Interviewer: The target is a GatB/YqeY domain-containing protein from Pseudomonadota.

Target sequence: MRDRIAQALTEAMKAKDQARVSTLRLIMAAIKDRDIAARAAEEGDSRVSDAEIAQILGKMIKQREDSIRAYEEAGRLELAERERAEIDIIREFLPRPLTEEEAARAVSESIARVNASSIRDMGAVMKDLKSRYAGRMDFAKAGAAVREALR

Starting binder: MSEERREYLRLKRELERLLRRFRRAVARYGGEEAAESFRFYEEKGPGIAEQAERAEGTPDAPEVFRLLSRRLREVLAAARETLEELEARA

Co-folded model of the target and the binder:
């Protein structure tokens, strides 16, 4: 994953695609920032995994989705479109998101996998979901579904 | 002055300080890749400042300043990391 992103940056620079270069540089910087945090925590391998990179990319997408809503409410449609274009670039490196049906099944399977029976188990369920579906699932929506299932 | 505007201005000044340090490092340790990276980060500030200026005095100014501050934090993180790698290779 990391090498695919780095190669895409090289190609975007050769093509002089400034918007694409801008987004890819932000992605690479976010990955490097996480690498430094991992070294400081002395977590064995000092380079983040592909799963951790997917979490970084998912967070970047969510932040941009929030920005799009705010820009549209403020009438700044050109800024919202820029954020949307950046999301498209980021998604190139992620597996496709789960459908609503797939996400619902994933929640049910996670509850079963960790033997969750009450709201006390929500943390274990959310940890399992985040480890398996980083970048493919809206964890705010999943958390609501888990809470409802564990009432 | 709103809290959102104050935070934006703080981050803008932080970026300006970082870019001055970055320019000096490029001059000292250089290479075309480092110079191109500096120009990339240098170009981010004016565009952000233009959007801040257009938002000033509008009802949505606090929200826009929050969004621009998020963008500045991303740019700062990227520029800081690039500069530290350049300085470490010296």
């Amino acid at each position: 994953m990391r090498d695919r992103i780095a190669q895409a940056l090289t190609e975007a620079m050769k093509a002089k695609d400034q918007a694409r270069v801008s987004t890819l540089r932000l992605i690479m910087a976010a990955i490097k920032d996480r690498d430094i945090a991992a070294r400081a925590a002395e977590e064995g391998d000092s380079r983040v995994s592909d799963a951790e990179i997917a979490q970084i990319l998912g967070k970047m997408i969510k932040q941009r989705e929030d920005s799009i809503r705010a820009y549209e409410e403020a009438g700044r449609l050109e800024l919202a479109e820029r954020e949307r274009a950046e999301i498209d670039i980021i998604r190139e490196f992620l597996p496709r998101p789960l459908t609503e049906e797939e996400a619902a099944r994933a929640v049910s399977e996670s509850i079963a996998r960790v033997n969750a029976s009450s709201i006390r188990d929500m943390g274990a369920v959310m940890k399992d979901l985040k480890s398996r579906y980083a970048g493919r699932m809206d964890f705010a929506k999943a958390g609501a579904a888990v809470r409802e299932a564990l009432r | 002055m709103s809290e959102e505007r104050r935070e934006y201005l703080r981050l803008k000044r932080e970026l300006e300080r970082l870019l001055r340090r970055f320019r000096r490092a490029v001059a000292r340790y250089g290479g075309e890749e480092a110079a191109e990276s500096f120009r990339f980060y240098e170009e981010k500030g004016p565009g952000i400042a233009e959007q801040a200026e257009r938002a000033e005095g509008t009802p949505d100014a606090p929200e826009v300043f929050r969004l621009l501050s998020r963008r500045l934090r991303e740019v700062l993180a990227a520029a800081r990391e690039t500069l530290e790698e350049l300085e470490a290779r010296a």

Designer: Every structure and effect here comes from comparing computer predictions, not from measurement.

Interviewer: What does histidine in place of the binder's Asp60 do?

Designer: Asp60 rests against the target's Ala74. The change is predicted to boost binding greatly, and we keep it. Histidine holds that contact and adds a hydrogen bond to the target's Glu73 backbone. Losing a negative charge near that glutamate may also help.

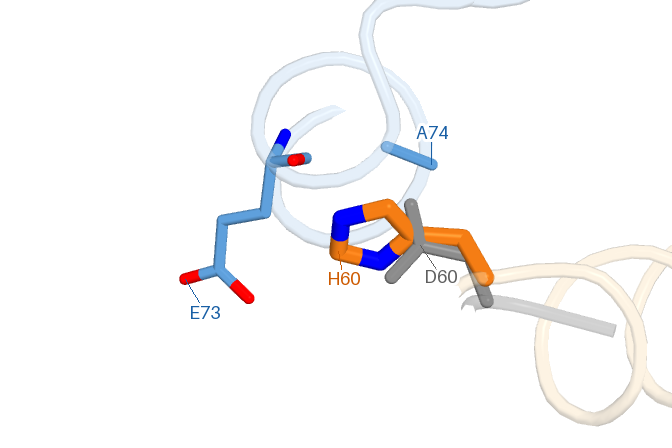
Histidine in place of Asp60 by target Glu73 and Ala74, with the old side chain gray, the new orange and the target blue. Here and below, any dashes link polar atoms that lie close in one sampled model; some don't hold up in repeat predictions, and the text doesn't count them.

Interviewer: And leucine in place of Phe40, isoleucine of Leu67, valine of Arg70 and leucine of Ala78?

Designer: On the target, Phe40 touches Val21, Ser22 and Arg25; Leu67 touches Ser67, Ala70 and Tyr71; Arg70 hydrogen-bonds to Ser67; and Ala78 grazes Arg25, Leu26 and Ala29. Computed binding drops sharply. No reliable placement emerges, so the cause is unclear.

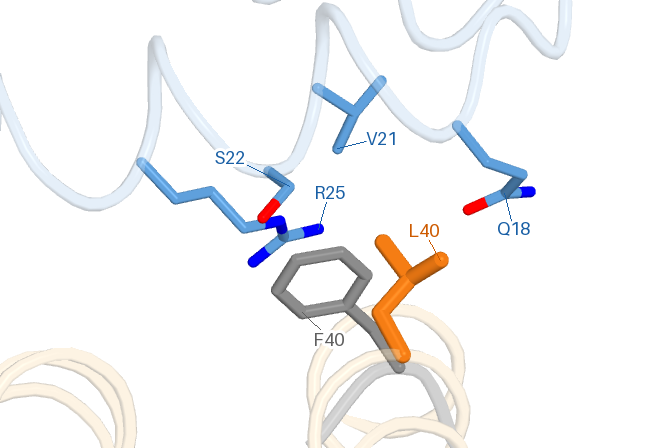
Leucine in place of Phe40, overlaid on the earlier pose by target Val21, Ser22 and Arg25.

Interviewer: Aspartate in place of Glu36, valine of Phe40, methionine of Leu68 and glutamine of Glu85?

Designer: Besides Phe40's contacts, Glu36 brushes target Met13, Leu68 brushes target Tyr71, and Glu85 forms a salt bridge with target Lys32. The modelled interaction gets much weaker, again without a trustworthy structure.

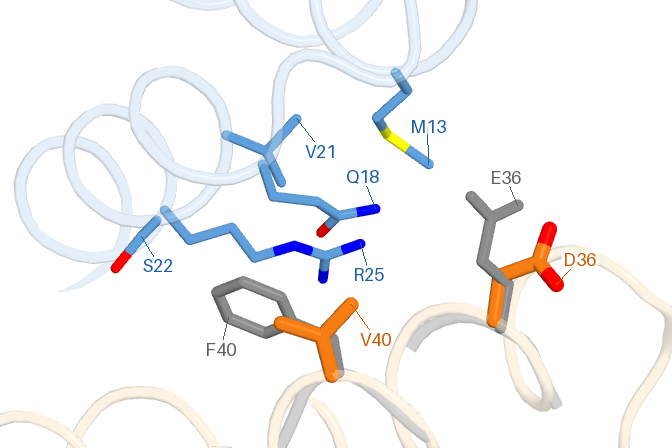
Valine in place of Phe40 and aspartate of Glu36, overlaid on the earlier pose by target Met13 and Arg25.

Interviewer: What about aspartate in place of Glu63, with glutamine in place of Glu85?

Designer: Glu63 lies against target Ala70, and Glu85 pairs with target Lys32. This variant is far less likely to bind, by the model. Its position is uncertain, though neutral glutamine cannot keep a salt bridge, which may matter.

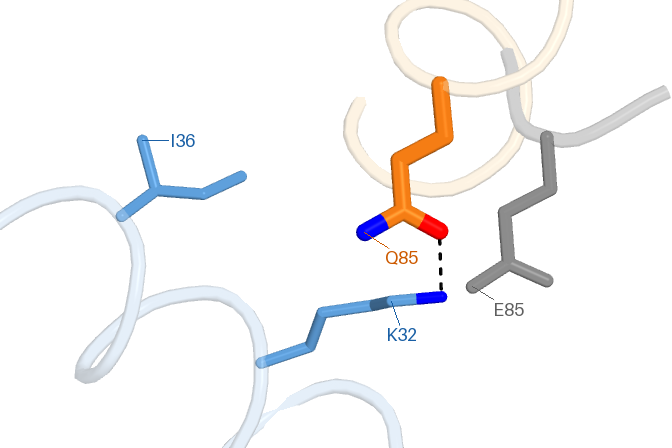
Glutamine in place of Glu85, near target Lys32 and Ile36.

Interviewer: Tyrosine in place of Ser37, Ala78 and Glu85, plus isoleucine of Leu67?

Designer: Ser37 hydrogen-bonds to target Arg25, and the others sit as before. The set is predicted to diminish binding greatly. No dependable arrangement appears; three bulky rings may crowd the interface.

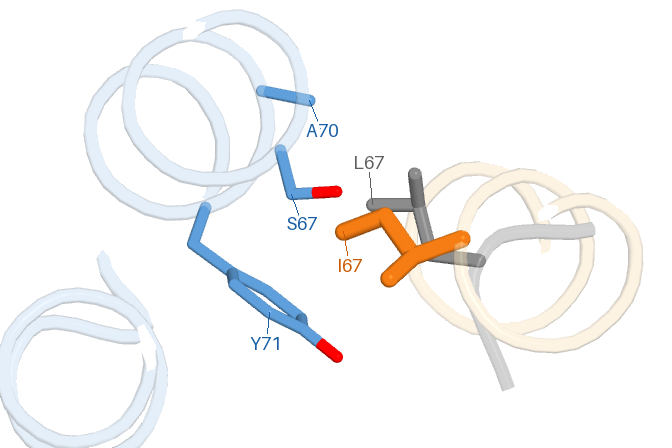
Isoleucine in place of Leu67, near target Ser67, Ala70 and Tyr71.

Interviewer: Tyrosine in place of Phe40 and lysine of Glu74?

Designer: Phe40 sits by target Arg25, while Glu74 touches target Leu26 and pairs with target Arg64. Computed binding goes far down, leaving the placement unresolved. Lysine facing arginine would plausibly turn attraction into repulsion, but the tyrosine could contribute.

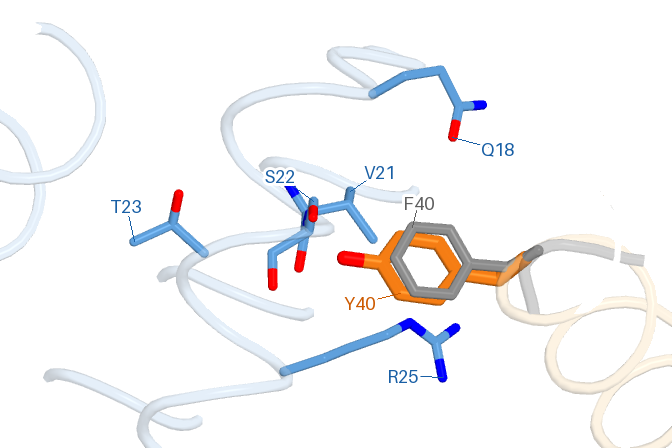
Tyrosine in place of Phe40, overlaid on the earlier pose by target Val21, Ser22 and Arg25.

Interviewer: Lysine in place of Arg54 and leucine of Glu81?

Designer: Arg54 pairs with target Glu78. Glu81 touches target Lys32 but lies near the negative target Asp33. The modelled interaction gets stronger, and both changes join His60. Lys54 only skims target Arg76, while Leu81 nestles against target Ala29 and Asp33. Trading repulsion for nonpolar contact may explain the gain, though neither change is tested alone.

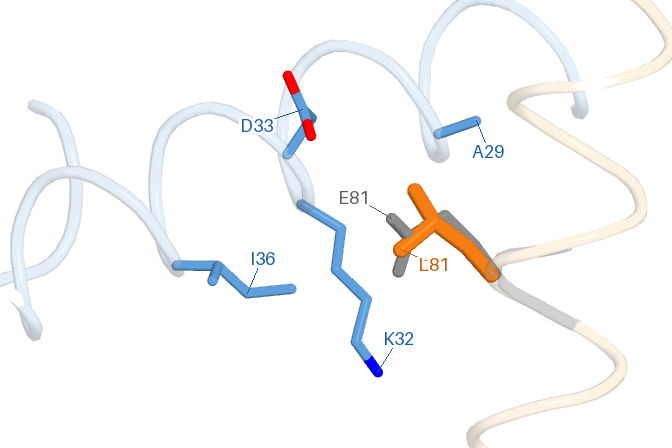
Leucine in place of Glu81, near target Ala29, Lys32 and Asp33.

Interviewer: Lysine in place of Gln51, glutamine of Lys54, alanine of Val64 and leucine of Glu85?

Designer: Gln51 hydrogen-bonds to target Arg76 and touches target Leu79. Lys54 and Val64 graze that arginine, and Glu85 holds target Lys32. By the model, binding becomes much less likely. No reliable structure results, but Lys51 would put a positive charge beside the arginine.

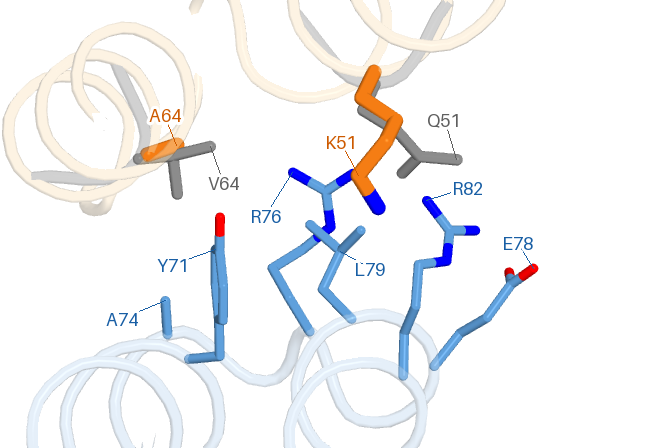
Lysine in place of Gln51 and alanine of Val64, overlaid on the earlier pose by target Tyr71, Arg76 and Leu79.

Interviewer: Isoleucine in place of Val64, methionine of Leu67, glutamine of Arg71 and lysine of Glu85?

Designer: Val64 and Leu67 border target Tyr71. Arg71 pairs with target Glu83 and Glu86, and Glu85 with target Lys32. Computed binding goes down. Ile64 and Met67 rest on the tyrosine, and Gln71 hydrogen-bonds to it and Glu83, but Lys85 finds no lasting partner. The lost salt bridges probably outweigh the gains.

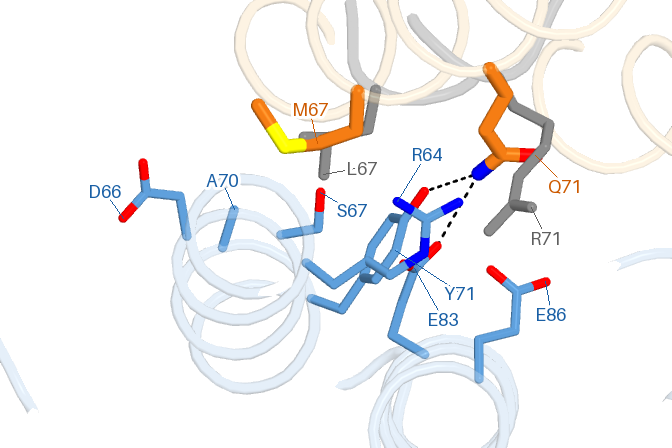
Methionine in place of Leu67 and glutamine of Arg71, near target Tyr71, Glu83 and Glu86.

Interviewer: Aspartate in place of Lys44 and Glu63, serine of Leu67 and lysine of Ala78?

Designer: Lys44 hydrogen-bonds to target Ser22, Glu63 and Leu67 cover target Ala70, and Ala78 grazes target Leu26. These changes are predicted to diminish binding. Asp44 pairs with target Arg82 and Lys78 reaches Ser22, but both shortened residues leave Ala70, and Phe40 loses contacts. Reduced packing may be the cost.

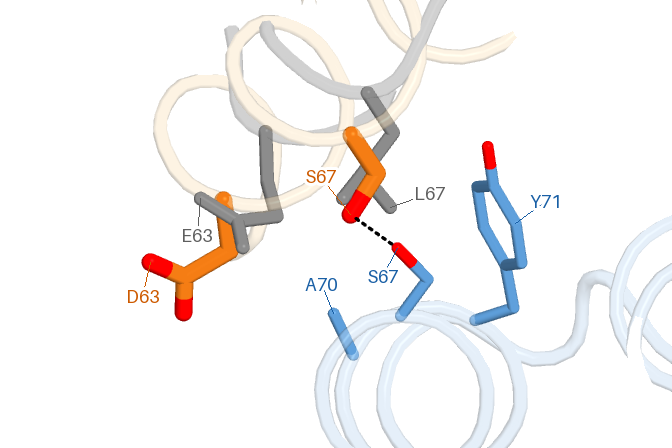
Serine in place of Leu67 and aspartate of Glu63, near target Ser67, Ala70 and Tyr71.

Interviewer: Glutamine in place of Arg71, on its own?

Designer: Arg71 bridges target Glu83 and Glu86, despite the nearby positive target Arg64. The modelled interaction weakens. Hydrogen bonds to target Tyr71 and Glu83 apparently cannot repay two salt bridges in this setting.

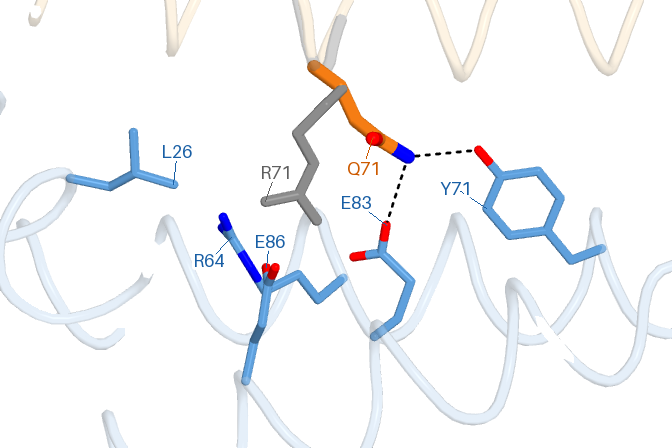
Glutamine in place of Arg71, near target Arg64, Tyr71, Glu83 and Glu86.

Interviewer: Methionine in place of Lys44 and arginine of Lys54?

Designer: Lys44 bonds to target Ser22, and Lys54 skims target Arg76. The pair is less likely to bind, by the model. Arg54 regains target Glu78, but Met44 gives up the hydrogen bond, a plausible cause.

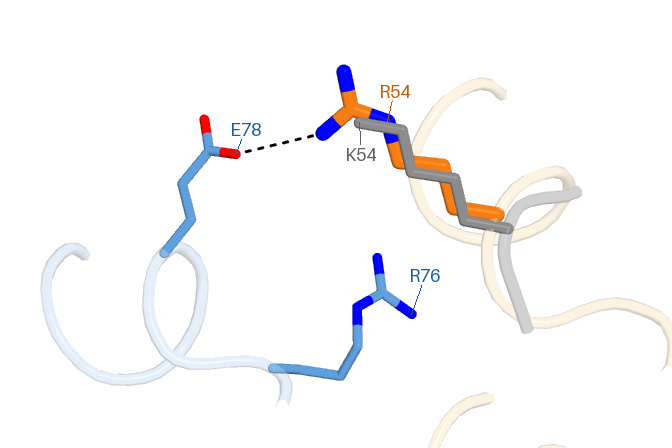
Arginine in place of Lys54, near target Arg76 and Glu78.

Interviewer: Just valine in place of Leu67?

Designer: Leu67 spans target Ser67, Ala70 and Tyr71. Computed binding falls. The shorter valine misses Ala70, as does the binder's Glu63 now, suggesting looser packing.

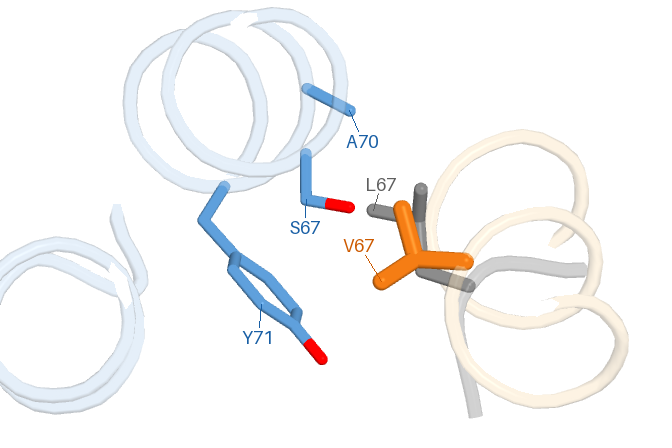
Valine in place of Leu67, near target Ser67, Ala70 and Tyr71.

Interviewer: Leucine in place of Glu63 and aspartate of Glu85?

Designer: Glu63 touches target Ala70, while Glu85 both leans on and pairs with target Lys32. The changes are predicted to diminish binding. Leu63 keeps its contact, and Asp85 keeps the salt bridge but loses the packing, so length may matter alongside charge.

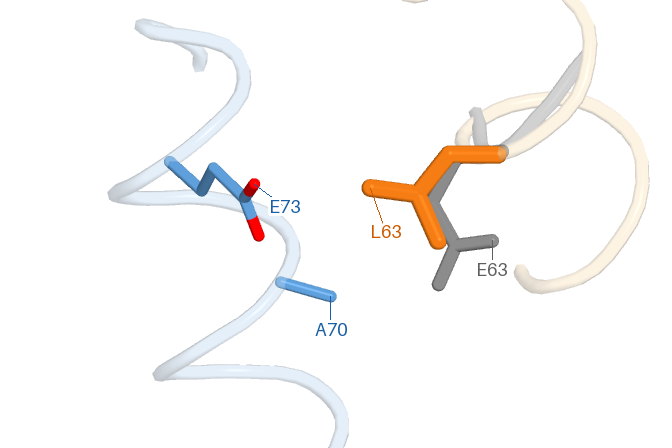
Leucine in place of Glu63, near target Ala70 and Glu73.

Interviewer: Asparagine in place of Tyr41 and His60, phenylalanine of Leu67 and methionine of Arg70?

Designer: On the target, Tyr41 brushes Arg25, His60 bonds to the Glu73 backbone, Leu67 lies by Tyr71, and Arg70 bonds to Ser67 and the Gln63 backbone. The modelled interaction gets far weaker. Phe67 adds contact with target Asp66, but Asn60 and Met70 lose those hydrogen bonds, which likely costs more.

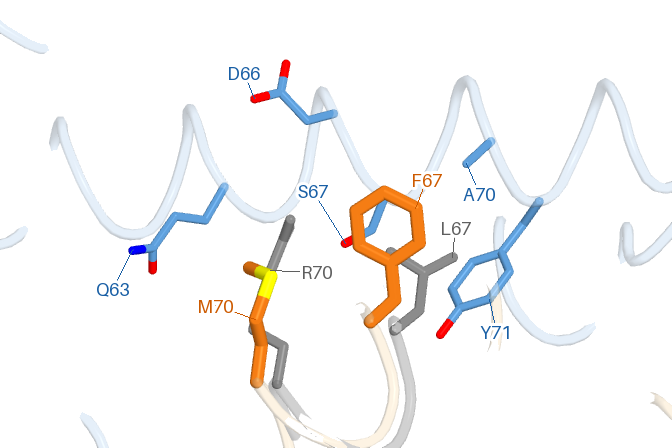
Phenylalanine in place of Leu67 and methionine of Arg70, near target Gln63, Asp66 and Ser67.

Interviewer: Tyrosine in place of Leu67, isoleucine of Arg71, valine of Glu74 and glutamine of Glu85?

Designer: Leu67 lies by target Tyr71, and the other three all make salt bridges. Computed binding plunges. The binder docks differently, with Tyr67 and Ile71 on target Gln63, perhaps because those charge pairs no longer align it.

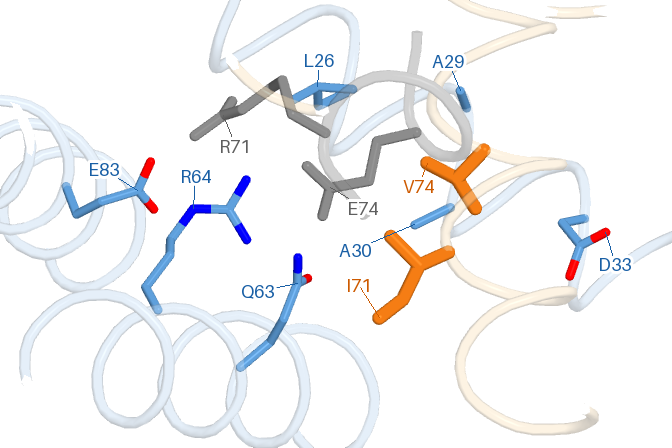
Valine in place of Glu74 and isoleucine of Arg71, near target Leu26, Gln63 and Arg64.

Interviewer: Glutamate in place of Phe40?

Designer: Phe40 covers target Val21, Ser22 and Arg25. Predicted binding is essentially unchanged, so phenylalanine stays. Glutamate keeps Val21 and pairs with Arg25, apparently compensating for the ring.

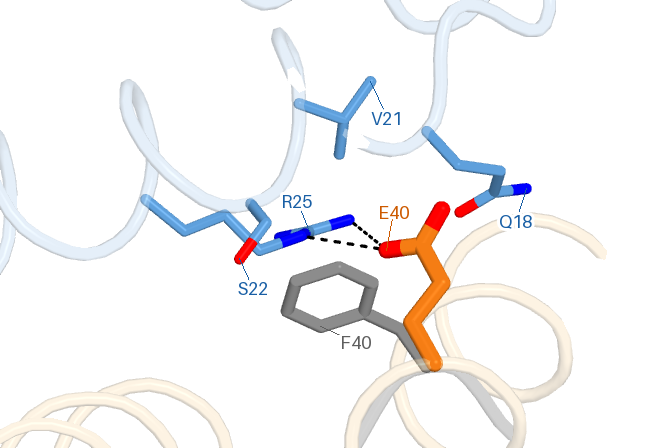
Glutamate in place of Phe40, near target Val21, Ser22 and Arg25.

Interviewer: Glutamine in place of Phe40 and Arg71, arginine of Lys54 and valine of Leu67?

Designer: On the target, Phe40 lies by Arg25, Lys54 skims Arg76, Leu67 reaches Ala70, and Arg71 bridges Glu83 and Glu86. Against the best design so far, computed binding goes up, and all four are kept. Gln40 hydrogen-bonds to the target's Gln18 backbone, Arg54 rests on target Arg76 despite their like charges, and the binder's Glu33 gains target Met13. Val67 and Gln71 contact what they did when each alone lowered predicted binding, so context seems to matter. No single change can claim the credit.

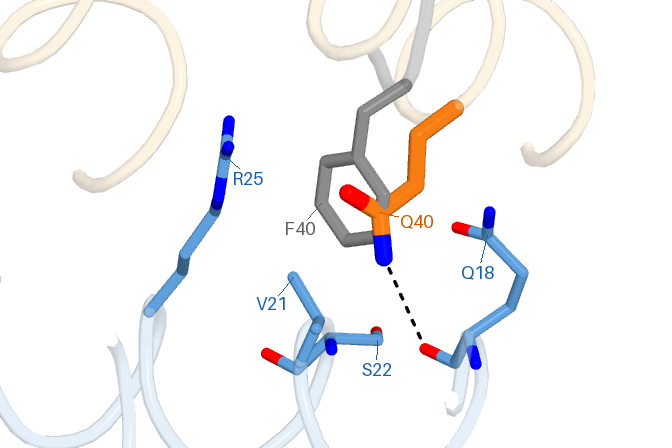
Glutamine in place of Phe40, near target Gln18, Val21, Ser22 and Arg25.

Interviewer: Which design is best overall?

Designer: That one, with Gln40, His60, Val67, Gln71 and Leu81, and Arg54 restored. It is predicted to bind far more strongly than the starting binder.

Final binder: MSEERREYLRLKRELERLLRRFRRAVARYGGEEAAESFRQYEEKGPGIAEQAERAEGTPHAPEVFRVLSRQLREVLAAARLTLEELEARA

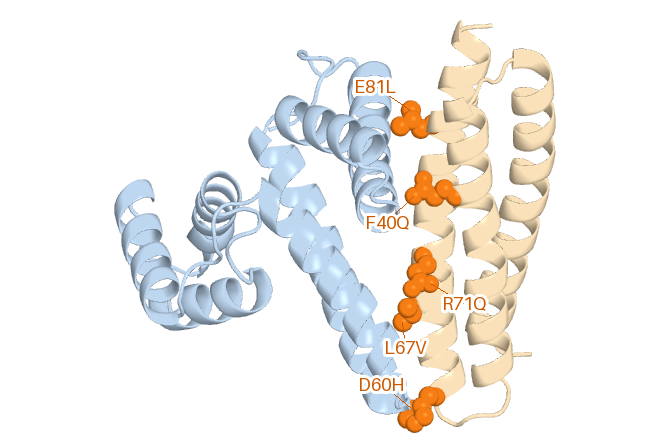
The final complex, with the target pale blue, the binder pale orange and side chains differing from the start as orange spheres.

Interviewer: What does this target want from a binder?

Designer: The predictions favor two helices mixing polar anchors with compact nonpolar contacts. On one, the binder's Gln40, Lys44 and Gln51 hydrogen-bond to target Gln18, Ser22 and Tyr71, respectively. Position 40 need not be aromatic.

On the other, histidine at 60, the clearest single gain, reaches the target's Glu73 backbone. Nonpolar residues at 67 and 81 cover target Tyr71 and Ala29. Arg70 and Gln71 engage target Glu83, and Glu74 pairs with target Arg64.

The predictions disfavor acids at 60 and possibly 81, and shrinking Leu67 or neutralizing Arg71 in isolation. Every variant replacing Lys44, Gln51, Glu63, Arg70, Glu74 or Glu85 also loses ground, so those are best left alone, though each was only changed alongside others.